A tyrosine stands out on one helix of the target, with leucines and charged side chains around it. The target is a CARD domain-containing protein from Percomorphaceae, possibly just one domain of it.

Target sequence: MAGKPVRSAMMGALQNLTDADLKRFIRELLARKDKPRVPRNKVEGKDYMDVADVVVSTFTEKHAVTVAAEILNSIGCSDEAETLVEETSGQTSQSASTDVEEAGGQTSQSASTDDMHFVDKHRGALIQRVSNIDSILDDLLEKKVINQEAYTKIRLIATPQEKMRALYEGPLKAAKACKDIFYQILQKHEEYLIKELEGKK

We start from an 80-residue minibinder with two helices: SSREERRRRLEREARYYKRQYNSFKRELAYNKYMLRYYRGMPGYAKERRKYRRKIRIFKRMLRILTERAAEVFRQLRALQ

Modelled complex:
């Protein structure tokens, strides 16, 4: 088989989920009553790659996208659902332009990003994986990295991911010194995540 | 169905604001307790200032959530 983009798009969509959202996805997947059903032992406790493989193999490339998008929407991950549908929409249609995007892997070279602050370099991973954001916001307020207005605004946001995005799009743009303090606070509250991202053991 | 869809969205929003309100009410109570705990203790003025600030912040958050919930209920009444 010529490596359909459905499997790759599915892996990407599930990779973008928080651990909590992946668990919700698995729960909804197992709750489906329509056949074919996913066996519990094939997805419970598995990572995003295993879950993506199971979804594609169980529902086939033809239906896997529809099933996954329904679940993603139901757990509040509508952006991921929309991206998944858009990336795979050319699977059965006349999509001459979709053949341009080959996996020609020109993804390389990191030298141009060596000057980036750690928290900017790892922005995506931090947004997706930081879970202790409310405690981090407390320390940011104490260290005067954010003021009371920013603290209030961000604490009223529903999800950790959106809180983190708001933090990056507002207060953390201001100064490099604020990013240094944020990094120190991240080391305090997310020690293992930070060690992993540093590329050390 | 568009009216029903909007009504269900508003009802979810109202439940969310209620949960947030209750959560911040508990945080307010905690900070009030901590301020009282440090009352009159020499050497803890910084802690007392911290908890007073948090009390003001959470009172403001509760006010904001009350206003947001009131708006949601106005919109729900308009759909009935």
């Amino acid at each position: 088989m010529a490596g359909k983009p459905v499997r790759s798009a599915m892996m990407g969509a599930l990779q973008n989920l928080t651990d909590a959202d992946l668990k919700r996805f698995i729960r909804e997947l197992l709750a489906r009553k329509d056949k074919p059903r996913v066996p519990r032992n094939k997805v419970e406790g598995k990572d995003y790659m295993d879950v993506a493989d199971v979804v594609v193999s169980t529902f086939t490339e033809k239906h896997a996208v529809t099933v996954a998008a329904e679940i993603l929407n139901s757990i509040g991950c509508s952006d991921e659902a929309e991206t998944l549908v858009e990336e795979t929409s050319g699977q059965t249609s006349q999509s001459a332009s979709t053949d341009v995007e080959e996996a020609g892997g020109q993804t390389s070279q990191s030298a141009s990003t060596d000057d980036m602050h750690f928290v900017d370099k790892h922005r995506g991973a931090l947004i997706q994986r930081v879970s202790n954001i409310d405690s981090i916001l407390d320390d940011l307020l104490e260290k005067k990295v954010i003021n009371q207005e920013a603290y209030t605004k961000i604490r009223l946001i529903a999800t950790p991911q959106e809180k983190m995005r708001a933090l990056y799009e507002g207060p953390l743009k201001a100064a490099k010194a604020c990013k240094d303090i944020f990094y120190q606070i991240l080391q305090k509250h997310e020690e293992y995540l930070i060690k992993e991202l540093e590329g050390k053991k | 169905s568009s009216r029903e869809e909007r009504r269900r969205r508003l009802e979810r929003e109202a439940r969310y604001y209620k949960r947030q309100y209750n959560s911040f009410k508990r945080e307010l109570a905690y900070n009030k307790y901590m301020l009282r705990y440090y009352r009159g203790m020499p050497g803890y003025a910084k802690e007392r200032r911290k908890y007073r600030r948090k009390i003001r912040i959470f009172k403001r958050m509760l006010r904001i959530l009350t206003e947001r919930a009131a708006e949601v209920f106005r919109q729900l009444r308009a759909l009935q």

All structures and outcomes here are computed, with designs judged at the predicted interface, and nothing is measured. Mutations are always in the binder, and each trial modifies the best design so far, the incumbent.

Trial 1 is M61I, in the second helix, where methionine lies against the target's Y151, T152, R155 and L156. Once M61I is introduced, the binder is predicted to bind more tightly, and it becomes the incumbent. It resettles, with isoleucine touching only T152 and L156, and its F24 leaves L156. A compact, rigid side chain may fit better here, though the contacts alone do not explain the gain.

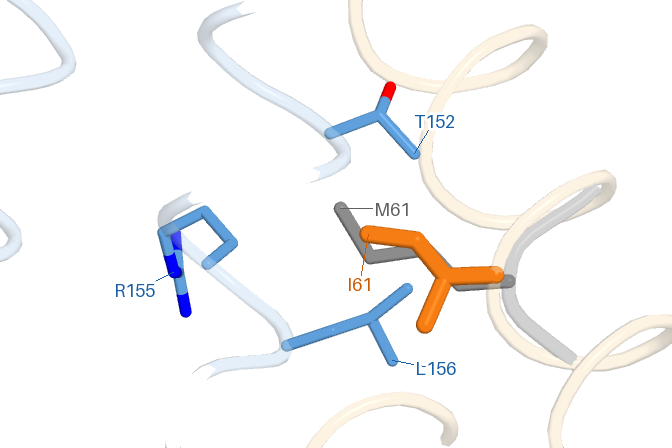
M61I near target T152, R155 and L156, with the old side chain gray, the new one orange and target residues blue. In every panel, a dashed line is a polar contact in that particular model; the text counts only contacts that most of the models share.

Trial 2 pairs R53M with K54F. R53 touches target L141 and Q148 and forms a salt bridge with E142, while K54 bridges to D138 and touches Y151. The resulting binder is predicted to be tighter than the incumbent, so both mutations stay. In an adjusted pose, M53 meets L141, and F54 spreads across D138, L141, E142 and Y151. Burying nonpolar surface plausibly outweighs the exposed salt bridges given up.

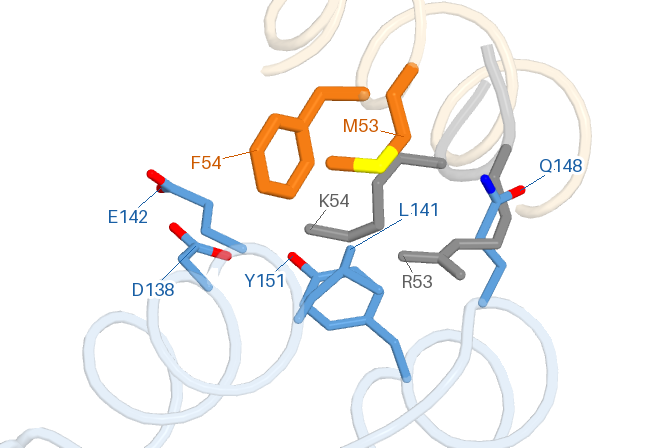
K54F and R53M with target D138, L141, E142, Q148 and Y151.

Trial 3 combines Y16Q, N22H and Y33R in the first helix with R60K in the second. Only Y16 has a steady partner, target A158. The verdict is probably a better binder in the model, and all four carry forward. Q16 merely grazes A158, H22 and K60 stay free, and R33 hydrogen-bonds to the backbone of target S57. As the binder shifts, its Q20 bonds to the target's L156 backbone, its R26 pairs with target E61, and its Y30 meets target F59. Broader engagement of the first helix may explain the gain, but no single mutation can claim it.

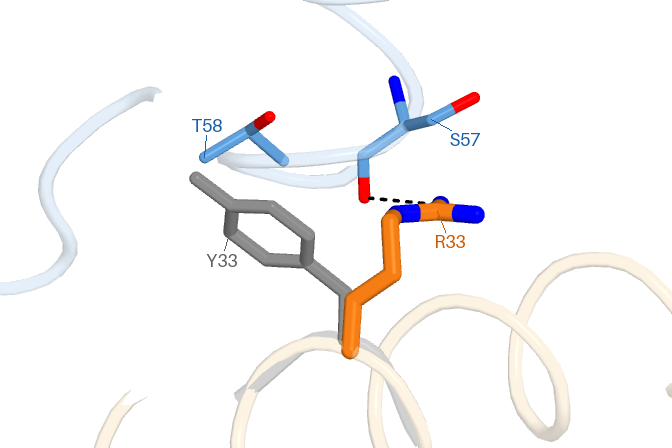
Y33R beside target S57 and T58.

Trial 4 makes F54L, at the ring covering target D138, L141, E142 and Y151, and I64L, beside target L156. From what the model says, the pair likely diminishes binding greatly. L54 retains only Y151, L64 hardly reaches L156, and the displaced binder loses first-helix contacts. Leucine probably covers too little at 54, though I64L may contribute.

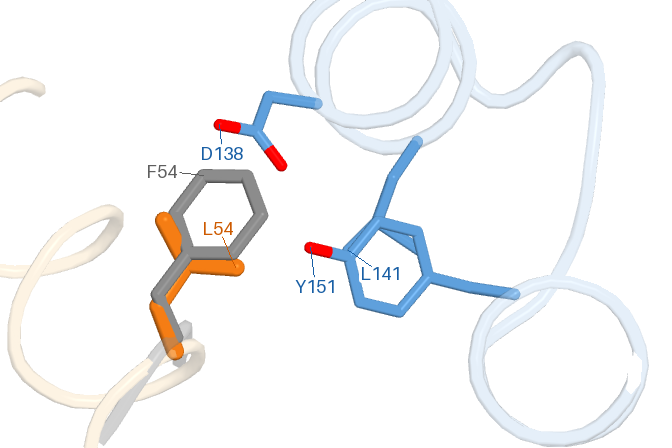
F54L with target D138, L141 and Y151.

Trial 5 makes Q16R, Y30F, K50I and M53A. The old residues respectively brush target A158, rest on F59 and T60, touch E142, and meet L141 and Q148. My guess from the prediction is that the set weakens binding severely. No reliable bound arrangement emerges, so we cannot assign blame, although alanine would offer L141 little cover.

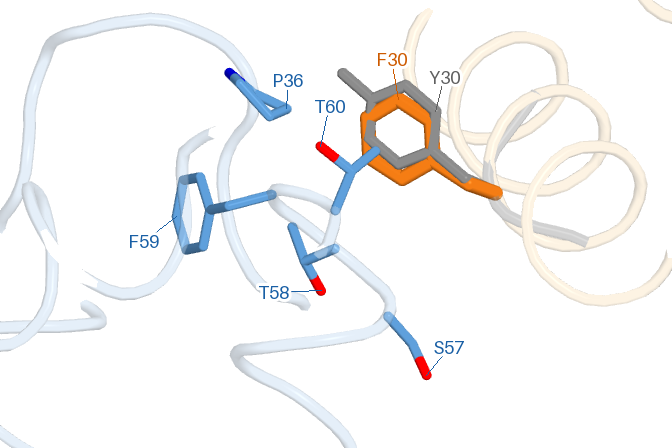
Y30F overlaid on the earlier pose, near target P36, S57, T58, F59 and T60.

Trial 6 makes F24L, Y44N, K50Y and F54L. F24 touches target R155, the loop residue Y44 touches K35, K50 touches E142, and F54 covers the patch around Y151. Once these are introduced, predicted binding becomes far weaker. The binder moves, and Y50 keeps E142 and bonds to the D138 backbone. However, L24 scarcely reaches R155, N44 lets go, and L54 again holds only Y151. Lost aromatic coverage is a plausible cause.

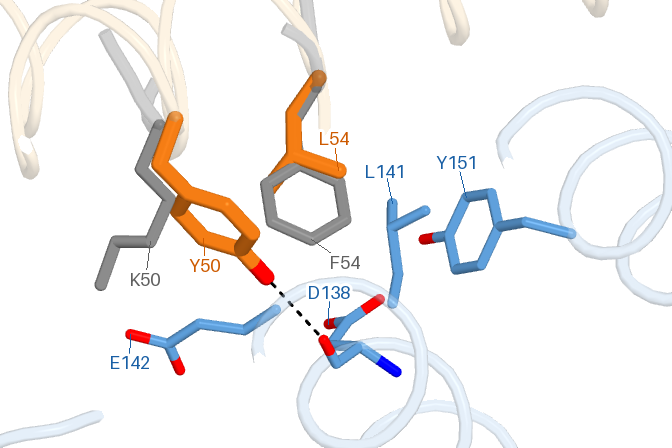
F54L and K50Y with target D138, L141, E142 and Y151.

Trial 7 makes K25R, R33Y, V72T and Q80N. Only R33 is engaged, through the target's S57 backbone. This variant is computed to bind about as tightly as the incumbent, which stays. Y33 leans on target P36, perhaps offsetting the lost hydrogen bond, and the others remain free.

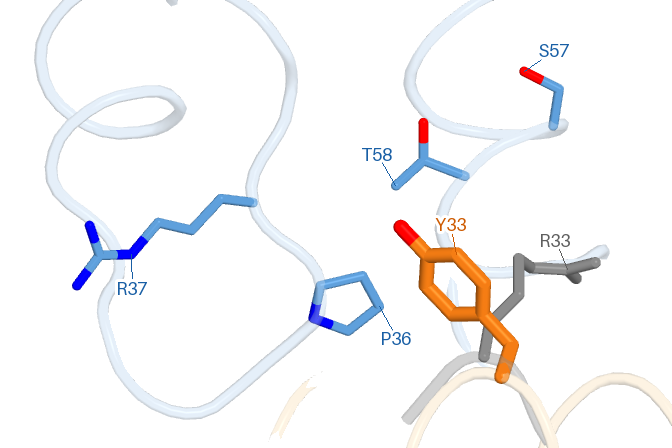
R33Y near target P36, R37, S57 and T58.

Trial 8 is Y44H, at the loop tyrosine touching target K35. The model marks it as probably neutral, so it is not kept. Histidine loses K35, while the binder's Y30 picks up target P36 and its R33 bonds to the target's T58 backbone. The loop contact seems dispensable.

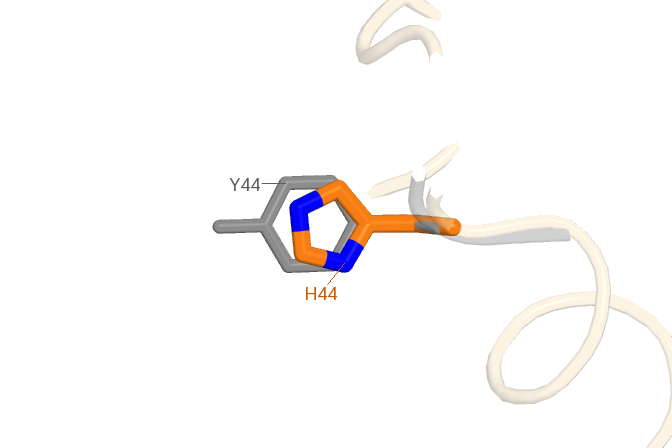
Y44H, with no target residue close enough to draw.

Trial 9 is F54I alone, replacing the ring over target D138, L141, E142 and Y151. By the model's account, it likely diminishes binding. Isoleucine only skims L141, and the binder shifts, shedding first-helix contacts. Hydrophobicity alone appears insufficient without the ring's shape.

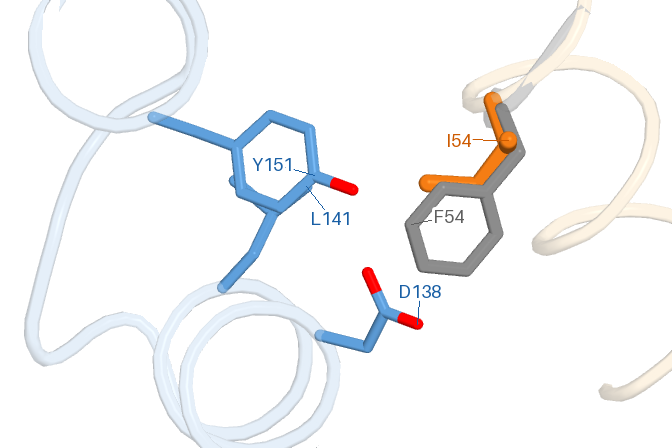
F54I with target D138, L141 and Y151.

Trial 10 is E5A, at a first-helix position with no steady partner. I would guess from the calculation that binding is essentially unchanged, and the incumbent stays. Alanine is also free, yet the binder moves, and its R26 and Y30 lose their partners. Those contacts can apparently go at little cost.

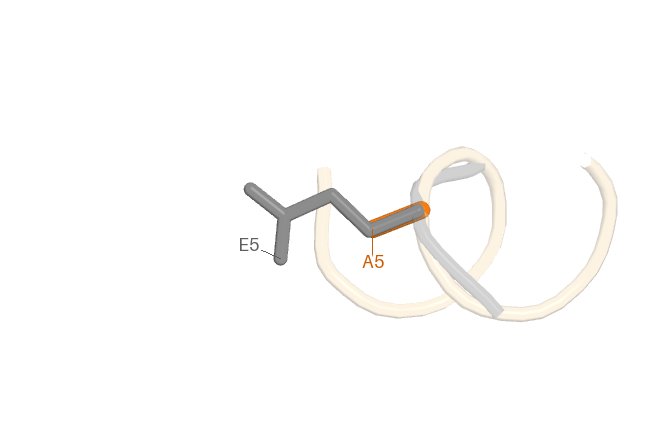
E5A, with no target residue within drawing range.

Trial 11 makes Q20I and R26N. Q20 bonds to the target's L156 backbone, and R26 pairs with target E61. With both introduced, the binder is predicted to be far weaker, and the model cannot place it convincingly. Isoleucine's side chain cannot hydrogen-bond, and asparagine is uncharged. Trial 10 makes Q20I the stronger suspect, but neither is isolated.

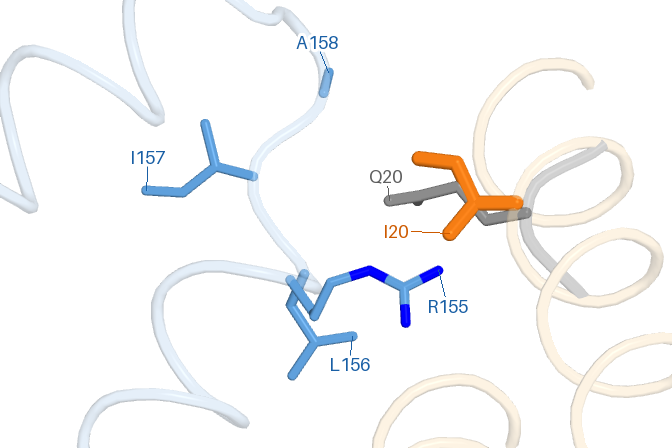
Q20I overlaid on the earlier pose, near target R155, L156, I157 and A158.

Trial 12 evaluates P42G with Y44H, both in the loop, where only Y44 touches the target, at K35. The result is expected to bind about as well as the incumbent and is set aside. Neither new residue engages, and the binder's Y30 and Y38 lose target F59 and K35, suggesting a forgiving edge.

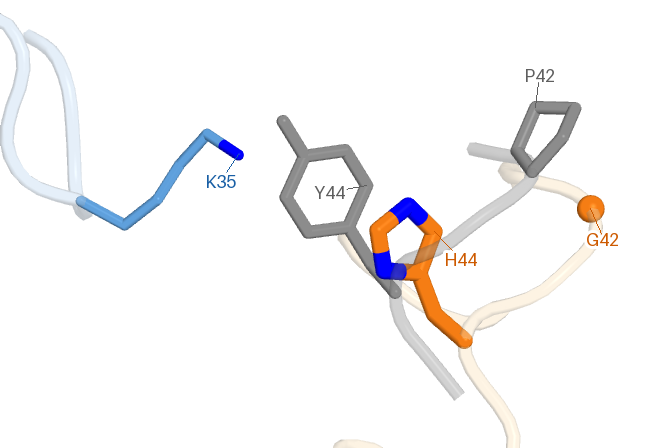
Y44H and P42G with target K35.

Trial 13 makes Q16R, Q20M, F24I and R26Y, whose old residues respectively graze target A158, bond to the L156 backbone, touch R155 and pair with E61. The computed verdict is probably a much worse binder. None of the replacements holds a contact, and the shifted binder loses the salt bridge between its E27 and target R155. The first helix seems to have lost its footing.

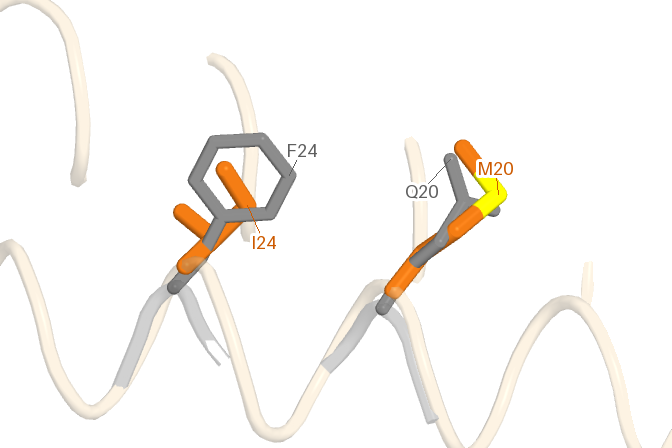
Q20M and F24I, with no target residue near enough to show.

Trial 14 makes R33Y, F54R, I57L and F58D. R33 bonds to the target's S57 backbone, F54 covers the Y151 patch, the binder's I57 touches Q148 and Y151, and its F58 brushes Y151 and R155. The model suggests that these sharply diminish binding. In the altered pose, R54 bridges to D138, L57 keeps only Y151, and Y33 and D58 are unengaged. A salt bridge seems poor compensation for lost nonpolar contact.

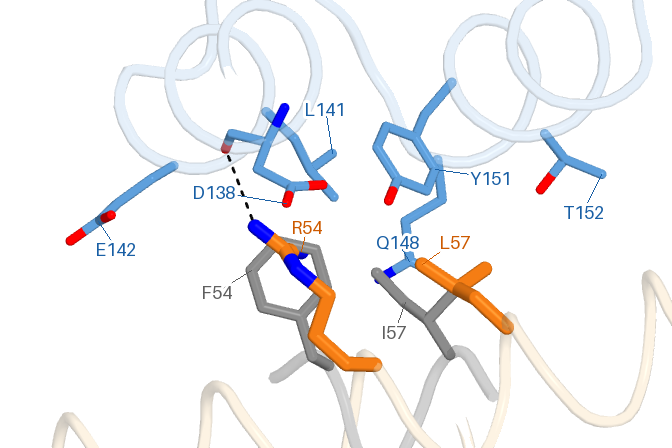
F54R and I57L with target D138, L141, E142, Q148, Y151 and T152.

Trial 15 is P42G alone, at a loop proline with no steady partner. My reading of the prediction is that binding is unchanged, so it is not adopted. Glycine is equally unengaged, and its flexibility seems tolerated.

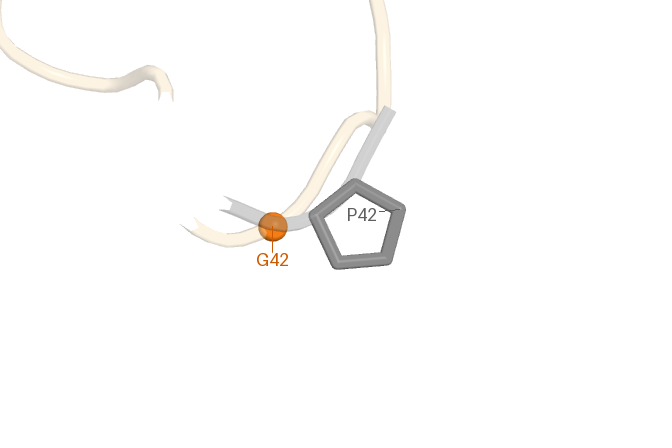
P42G, with no target residue close enough to draw.

Trial 16 is F58Y, at a ring that lightly touches target Y151 and R155. Once it is introduced, predicted binding is neither tighter nor weaker, and the incumbent stays. Y58 hydrogen-bonds to Y151, but the binder's Y30, R33 and Y38 lose contacts, perhaps cancelling any benefit.

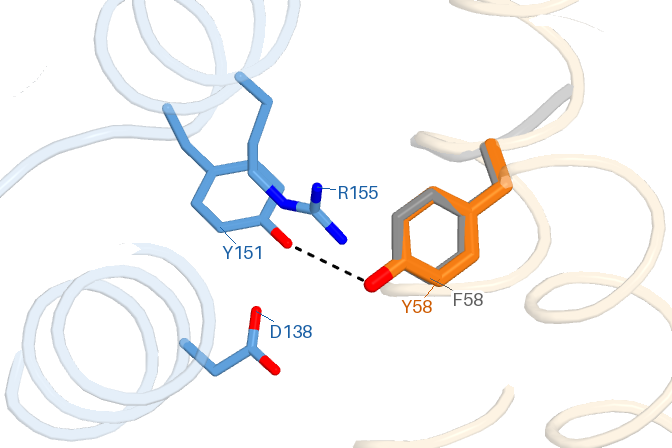
F58Y with target D138, Y151 and R155.

Trial 17 evaluates F54W, again at the ring over target D138, L141, E142 and Y151. The resulting binder is predicted to be far looser than the incumbent. Tryptophan keeps those partners and adds a hydrogen bond to E142, but the binder shifts and its R26 and Y30 disengage. Similar losses were harmless in trial 10, so the contacts do not explain this. The larger ring may simply fit poorly.

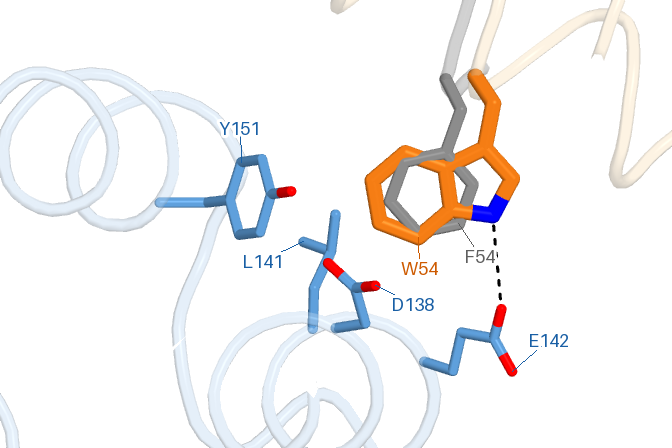
F54W with target D138, L141, E142 and Y151.

The best design is therefore that of trial 3, carrying Y16Q, N22H, Y33R, R53M, K54F, R60K and M61I. It is predicted to bind far better than the start, with a confidently modelled interface.

Final sequence: SSREERRRRLEREARQYKRQYHSFKRELAYNKRMLRYYRGMPGYAKERRKYRMFIRIFKKILRILTERAAEVFRQLRALQ

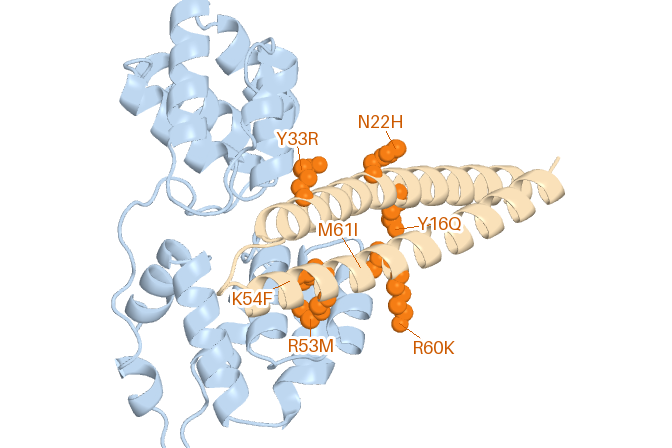
The final complex, with the target pale blue, the binder pale orange and changed side chains as orange spheres.

The predictions favor nonpolar coverage of the target's L141, Y151, T152 and L156. The clearest preference is phenylalanine at binder position 54, where isoleucine and tryptophan each fare worse alone, and leucine and arginine appear only in poorer combinations. Isoleucine is favored over methionine at 61, and the binder's M53, I57, I64 and L65 complete this face.

On the first helix, the predictions favor keeping polar Q20 at the target's L156 backbone, with aromatic F24 and acidic E27 against R155, though none is tested alone. The binder's loop and positions 33 and 58 appear more tolerant. The modelled results argue against shrinking the central side chains, or trading a close nonpolar fit for an extra salt bridge or hydrogen bond.